Interviewer: A glutamate sits on a helix among the leucines of this site, on the carrier domain of the hybrid PKS-NRPS synthetase lepA from Aspergillus flavus. The binder is a nanobody, and both chains are numbered sequentially, without an antibody numbering scheme.

The target is: EALSLAEGELRLVWQDVLQQTAQTGRIDSRTDFFMAGGNSLLLVKLQGAIKNAYGLSIALKDLYRCSTLGRMATLIDAEK

The starting design is: QVQLQESGGGLVQAGGSLRLSCVASGRTSSIVIMVWFRQAPGKERKFVAAIPNNVIEYAESVKGRFTISRDNAKNTVHLQMNSLKPEDTAVYYCHSRFQYAKDGYWGKGTQVTVSS

Structure prediction before any mutation:
């Protein structure tokens, strides 16, 4: 099951925020940030990490609404 | 105007080794993500290895044989490829995202050919 380029890049950003390795859990397109160990504090860190990696300032409410890897990657692509 | 330049490809016998480099030049901020992809003839481009800040990731087919590393001071990433197999034959591309940059960048690719 292959991720798109956008999903693959975002997964790497998620892993840095969640401090997961590829060996400790599988993050696929349907994985929800909060079910993967995220919380409100880590979402704020993710917001900053997205700005760092993509140069985009995405509102927290939009990250909450699009909290799966696939939907969040789509949101980021649309904001570009 | 960022440019990525791959180097280190070539022809090698199965079991051999090659070391690829990807050098970023131009007006660059720090590398946030560097990814190696490869594309075999007639196939789609596939993930090989990635290096963000803390977590290194490899495609299953290359684990134990390939090692990715980076030198942030030189904006350079390396891919050490050992125990090469004919199945590793492909054009290898680097792709980078830089701090606060909206765009990601691709290199032009370097050919790796592994003969049996």
């Amino acid at each position: 099951e292959a991720l798109s380029l956008a999903e693959g890049e975002l997964r790497l950003v998620w892993q840095d925020v969640l401090q997961q390795t590829a060996q400790t859990g599988r993050i696929d397109s349907r994985t929800d940030f909060f079910m993967a160990g995220g919380n409100s504090l880590l979402l704020v860190k993710l917001q900053g990490a997205i700005k760092n990696a993509y140069g985009l300032s995405i509102a927290l409410k939009d990250l909450y609404r699009c909290s799966t890897l696939g939907r969040m990657a789509t949101l980021i692509d649309a904001e570009k | 105007q960022v440019q990525l330049q791959e180097s280190g490809g070539g022809l090698v016998q199965a079991g051999g080794s090659l070391r690829l480099s990807c050098v970023a030049s131009g007006r660059t901020s720090s590398i946030v993500i560097m990814v190696w992809f490869r594309q075999a003839p007639g196939k789609e481009r596939k993930f090989v290895a990635a290096i963000p800040n803390n977590v290194i990731e490899y495609a299953e087919s290359v684990k134990g044989r390939f090692t990715i590393s980076r030198d942030n001071a030189k904006n350079t990433v390396h891919l050490q490829m050992n125990s090469l197999k004919p199945e590793d034959t492909a054009v290898y591309y680097c792709h980078s995202r830089f701090q606060y940059a909206k765009d990601g960048y691709w290199g032009k690719g370097t050919q790796v050919t592994v003969s049996s």

How do they meet?

Designer: The structures and all effects on binding are computed, and none has been tested by experiment. That glutamate, the target's Glu9, faces the binder's Ile33, His95 and Arg97. CDR2 lies along the same helix, from the target's Arg11 to Asp16, while CDR3 reaches a second helix and the loop after it, from Lys51 to Leu56. Each variant is compared with the template, meaning the best design so far.

Interviewer: What does changing the binder's glutamate 57 to tyrosine do?

Designer: It is predicted to be harmful. Glu57, in CDR2, forms a salt bridge with the target's Arg11 and rests against Leu12 and Ala22. Tyrosine keeps only the Leu12 contact, and the binder's His95 also loses touch with the target's Leu5. A neutral ring probably cannot make up for the charge pair, so glutamate stays.

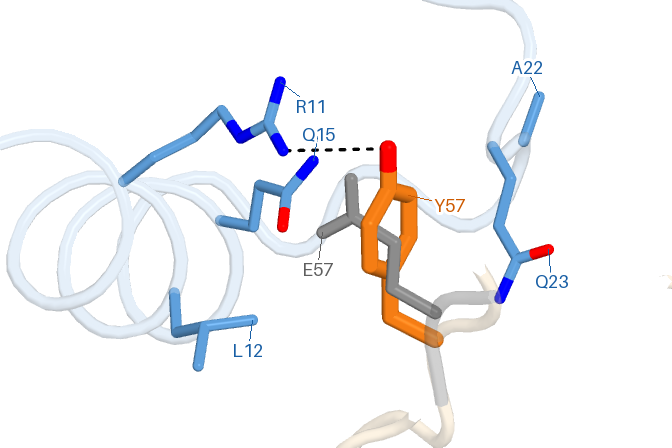
Glutamate 57 to tyrosine, with the old side chain gray, the new one orange, and target residues including Arg11, Leu12 and Ala22 blue. In every panel, a dashed line is a polar contact in that particular model; some don't hold up in repeat predictions, and the text doesn't count them.

Interviewer: And glutamine 99 to glutamate, in CDR3?

Designer: That variant is expected to be a much weaker binder. Gln99 lies against the target's Asn52 and hydrogen-bonds to it, whereas with glutamate the complex cannot be modeled reliably. The shape hardly changes, so the likely trouble is the added negative charge or the loss of the amide's hydrogen-bond donor.

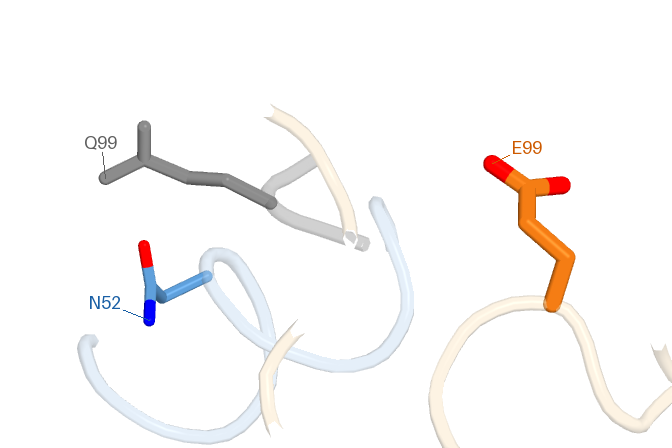
Glutamine 99 to glutamate, overlaid on the template's pose beside the target's Asn52.

Interviewer: What about valine 35 to tyrosine, in CDR1?

Designer: It is computed to be strongly unfavorable. Val35 only grazes the target's Leu12, and the tyrosine variant finds no convincing placement on the target. The ring may be too large for this spot, or may disturb the nanobody's own packing.

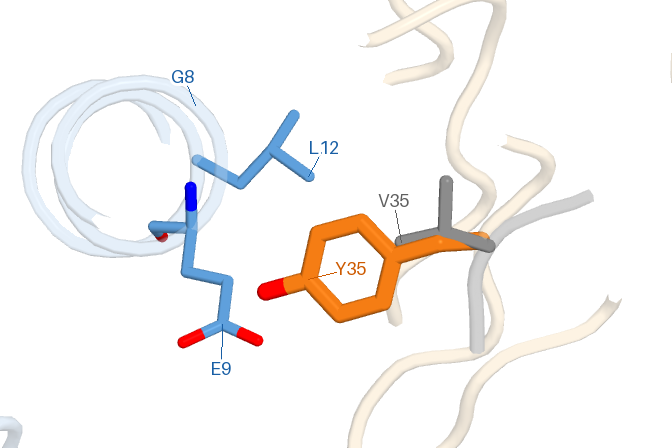
Valine 35 to tyrosine near the target's Gly8, Glu9 and Leu12.

Interviewer: How does tyrosine 100 to phenylalanine fare?

Designer: It is predicted to be harmless, with no real gain. Either ring at this CDR3 position lies against the target's Lys51 and Asn52, and the backbone-to-backbone hydrogen bond with Asn52 persists, so the hydroxyl looks dispensable. Over in CDR2, Asn54 gains a hydrogen bond to the target's Asp16 while Pro52 loses contact with it. The template keeps tyrosine.

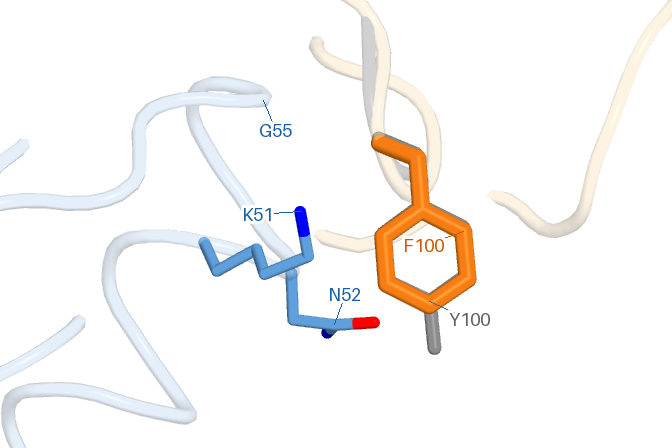
Tyrosine 100 to phenylalanine beside the target's Lys51, Asn52 and Gly55.

Interviewer: What happens with lysine 102 to asparagine?

Designer: The edit is predicted to be severely damaging. Lys102, in CDR3, leans on Leu56 in the target's loop, and with asparagine the binding arrangement becomes uncertain. Lysine's long carbon chain can cover a leucine in a way that a short polar amide cannot. That may be the reason, though the positive charge disappears too.

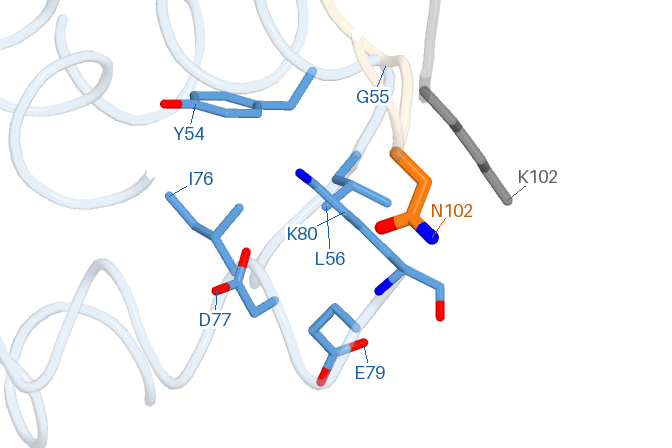
Lysine 102 to asparagine, overlaid on the template's pose near target residues including Gly55, Leu56, Asp77 and Glu79.

Interviewer: And valine 35 to asparagine?

Designer: That is far inferior by the score. The faint touch on the target's Leu12 again gives way to a complex with no dependable geometry. Asparagine is close to valine in size, so bulk alone cannot explain both variants here. I infer that the position suits a compact, nonpolar residue, perhaps for the sake of the nanobody's fold.

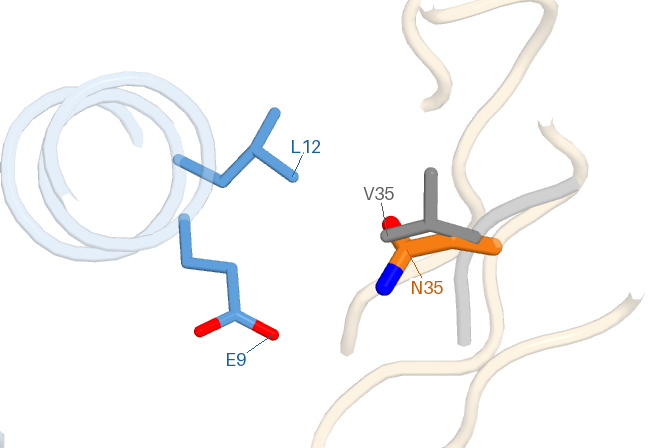
Valine 35 to asparagine near the target's Glu9 and Leu12.

Interviewer: What comes of alanine 101 to methionine, in CDR3?

Designer: This variant is expected to be a stronger binder, and it becomes the template. Both alanine and methionine merely brush the target's Ala53, Tyr54 and Gly55, so the contacts do not explain the gain.

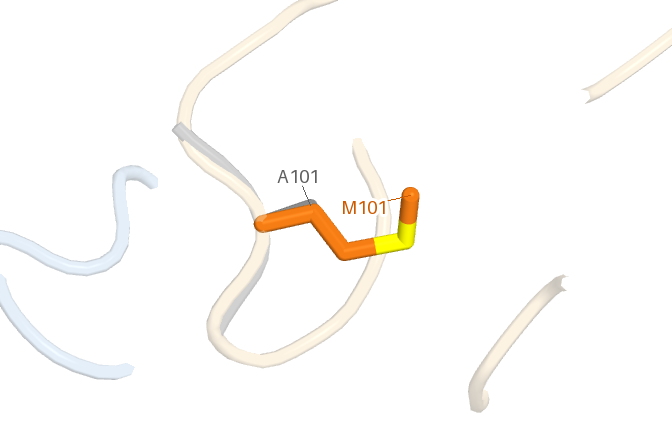
Alanine 101 to methionine, with no target residue close enough to be drawn.

Interviewer: With Met101 in place, what does serine 29 to asparagine do?

Designer: It is predicted to be tolerated, leaving things about level. Neither side chain at this CDR1 position makes lasting contact with the target, so exchanging one small polar group for another plausibly matters little. Serine stays.

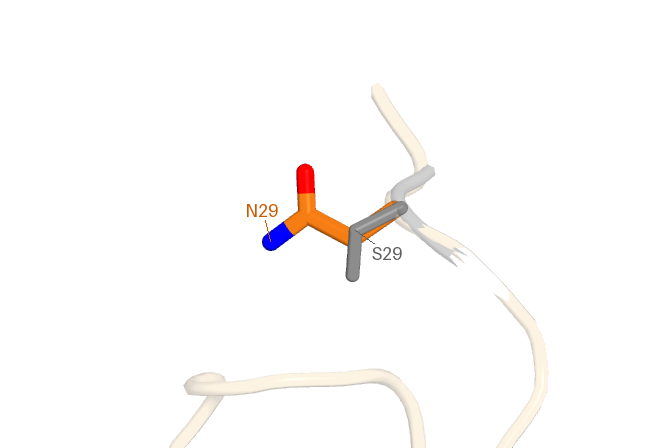
Serine 29 to asparagine, with no target residue near enough to appear.

Interviewer: How about valine 32 to methionine, also in CDR1?

Designer: The change is computed to be very unfavorable. Val32 nestles against the target's Asn52 and Ala53, and methionine leaves no trustworthy model of the complex. The longer side chain may crowd the end of that helix.

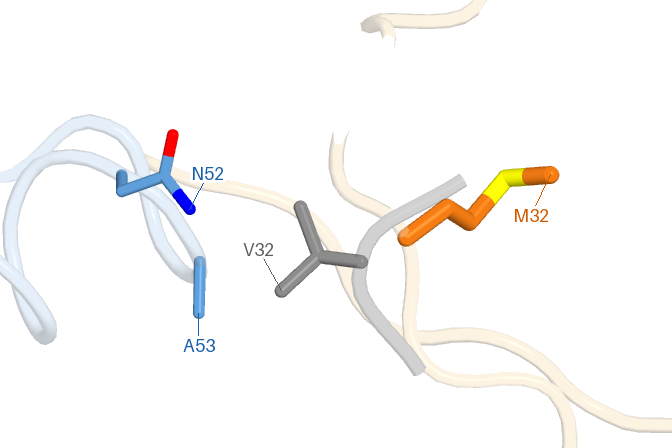
Valine 32 to methionine, overlaid on the template's pose by the target's Asn52 and Ala53.

Interviewer: And valine 32 to alanine?

Designer: On this template it is predicted to be very harmful. In place of valine's contacts with the target's Asn52 and Ala53, there is again no settled arrangement. Alanine cannot cause crowding, so this template may depend on valine's particular fit, although such uncertain models make that a tentative reading.

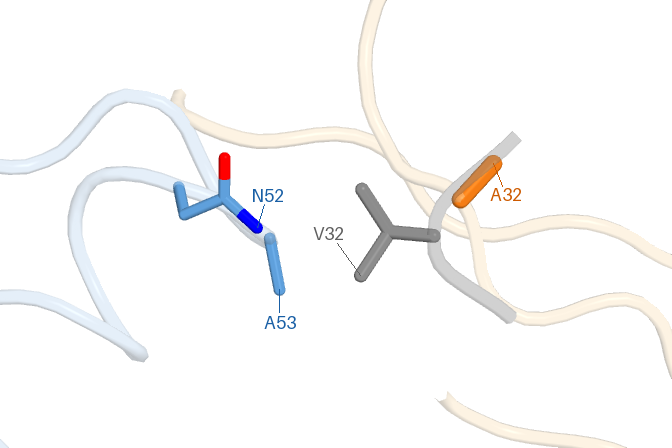
Valine 32 to alanine, overlaid on the template's pose by the target's Asn52 and Ala53.

Interviewer: What is the effect of arginine 97 to aspartate, in CDR3?

Designer: A far weaker binder is expected. Arg97 links the target's two helices: it forms a salt bridge with Glu9, lies against Glu9 and Tyr54, and hydrogen-bonds to the backbone of Ala53. The aspartate variant has no credible docked position. It is probably too short to span the gap, and would bring a negative charge toward Glu9. Removing arginine's positive charge from near the target's Lys80 apparently does not compensate.

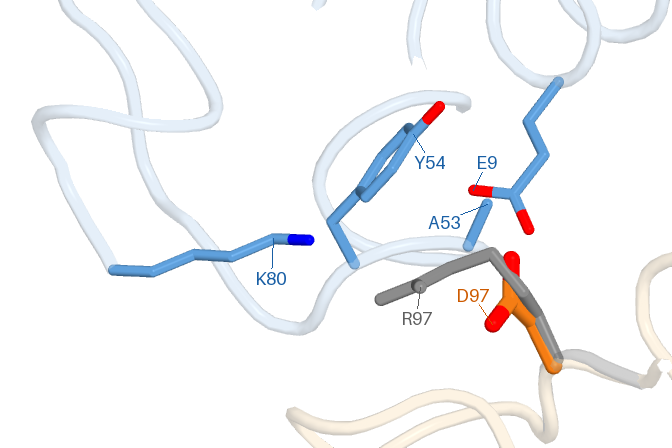
Arginine 97 to aspartate, overlaid on the template's pose among the target's Glu9, Ala53, Tyr54 and Lys80.

Interviewer: What about glycine 104 to alanine?

Designer: That is predicted to be advantageous, and it joins Met101 in the template. Gly104, in CDR3, has no consistent contact with the target, while alanine just reaches Glu9. So light a touch is a thin explanation. Alanine also restricts the backbone more than glycine does, which might steady the loop that carries Arg97.

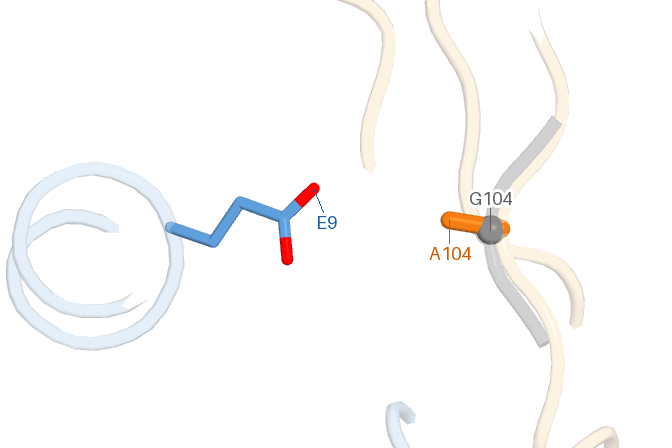
Glycine 104 to alanine near the target's Glu9.

Interviewer: How does tyrosine 100 to phenylalanine behave on this template?

Designer: It is neither superior nor inferior by the score. The ring still meets the target's Lys51 and Asn52, and the backbone hydrogen bond to Asn52 holds. Two templates now suggest that the hydroxyl adds little. Tyrosine remains.

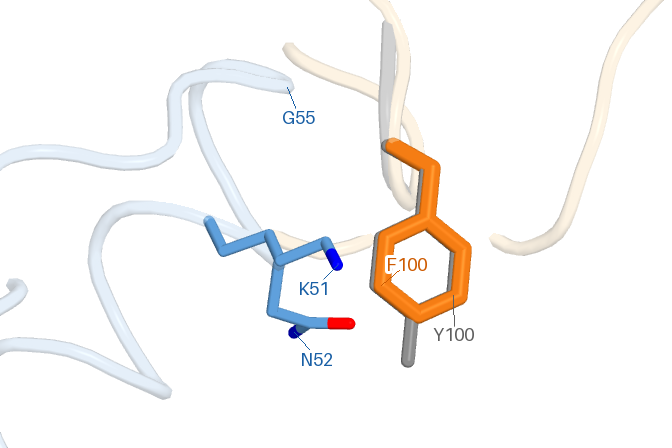
Tyrosine 100 to phenylalanine with the target's Lys51, Asn52 and Gly55.

Interviewer: And valine 32 to alanine on this template?

Designer: Here it is predicted to be tolerated, with little change either way. Alanine keeps the contact with the target's Ala53 but loses Asn52, and the binder's Gln99 loses its hydrogen bond to Asn52. The only sequence difference from the earlier alanine variant is Ala104, which may make the interface more forgiving, though variability in the predictions could also contribute. Valine stays, but neither it nor that hydrogen bond seems essential in every setting.

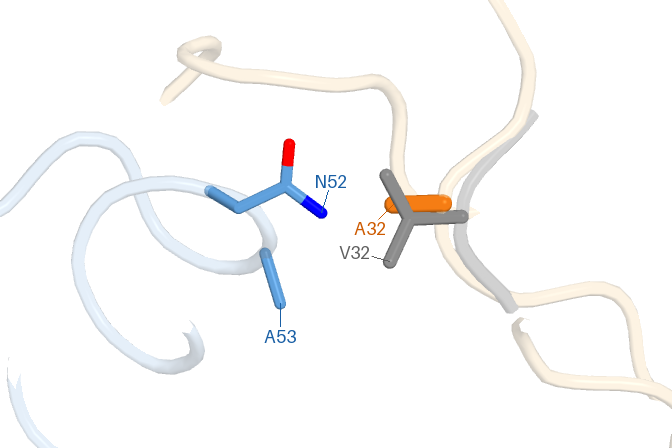
Valine 32 to alanine next to the target's Asn52 and Ala53.

Interviewer: What does valine 55 to asparagine do, in CDR2?

Designer: It is computed to be neutral. In the current template, the backbone of Val55 hydrogen-bonds to the target's Asp16. Asparagine instead bonds to the backbone of the target's Gln15. One polar link replaces another, seemingly an even trade, and the template is unchanged.

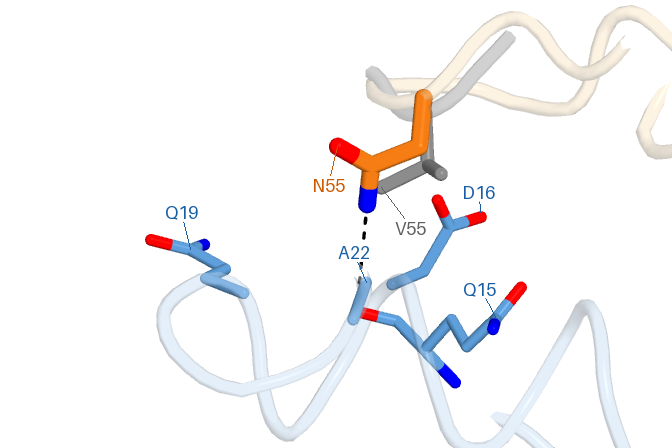
Valine 55 to asparagine near the target's Gln15, Asp16, Gln19 and Ala22.

Interviewer: And proline 52 to leucine, in the same loop?

Designer: This variant is superior by the score and becomes the template. Pro52 currently touches only the target's Asp16, whereas leucine covers Leu12, Val13 and Asp16. The loop's contacts reorganize too. The binder's Asn53, Asn54 and Val55 lose their backbone hydrogen bonds to Asp16, while Asn53 now lies against that aspartate and forms a different hydrogen bond with it. The binder's Ile33 also makes a contact with Glu9 that the previous template lacks. Covering more of the helix's nonpolar surface plausibly outweighs the lost bonds.

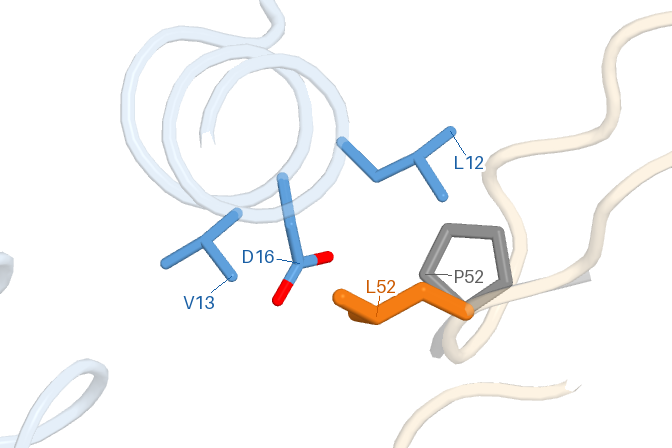
Proline 52 to leucine beside the target's Leu12, Val13 and Asp16.

Interviewer: What about isoleucine 33 to leucine, in CDR1?

Designer: It is predicted to be harmless, without being an improvement. Both isomers rest against the target's Glu9. With leucine, the binder's Ala50 loses contact with Leu12 and Arg97 no longer presses against Glu9, but these shifts seem to cost little. Isoleucine is retained.

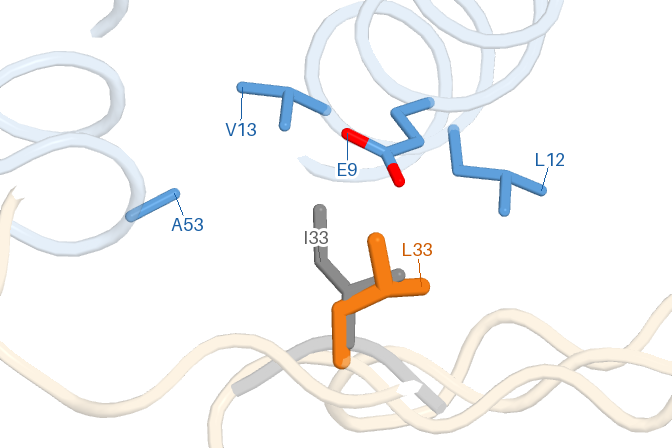
Isoleucine 33 to leucine among the target's Glu9, Leu12, Val13 and Ala53.

Interviewer: Which design comes out best overall?

Designer: The one carrying alanine 101 to methionine, glycine 104 to alanine and proline 52 to leucine. It is expected to be a much stronger binder than the starting design, and its interface is modeled with confidence.

Its sequence is: QVQLQESGGGLVQAGGSLRLSCVASGRTSSIVIMVWFRQAPGKERKFVAAILNNVIEYAESVKGRFTISRDNAKNTVHLQMNSLKPEDTAVYYCHSRFQYMKDAYWGKGTQVTVSS

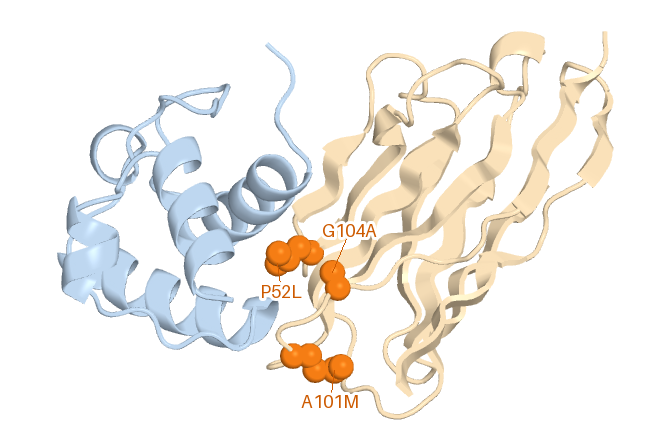
The whole final complex, with the target pale blue, the binder pale orange, and the side chains that differ from the start as orange spheres.

Interviewer: So what does this target want from a binder?

Designer: The predictions favor complementary charges on the first helix, with the binder's Arg97 facing Glu9 and its Glu57 facing Arg11. They also favor nonpolar cover there, with leucine at binder position 52 over the target's Leu12 and Val13, and a compact valine at 35. Unedited contacts in the model include the binder's Phe37 and His95 on Leu5, and Asn53 on Asp16.

Around the second helix and its loop, the preferred binder residues are a neutral glutamine at 99, an aromatic ring at 100 and a long lysine at 102. Valine is the safest choice at 32. Methionine at 101 and alanine at 104 are predicted to help despite minimal contact, while positions 29, 33 and 55 accept the substitutions tried. The predictions argue against acidic residues at 97 or 99, losing the charge at 57, a short amide at 102, methionine at 32, and bulky or polar side chains at 35.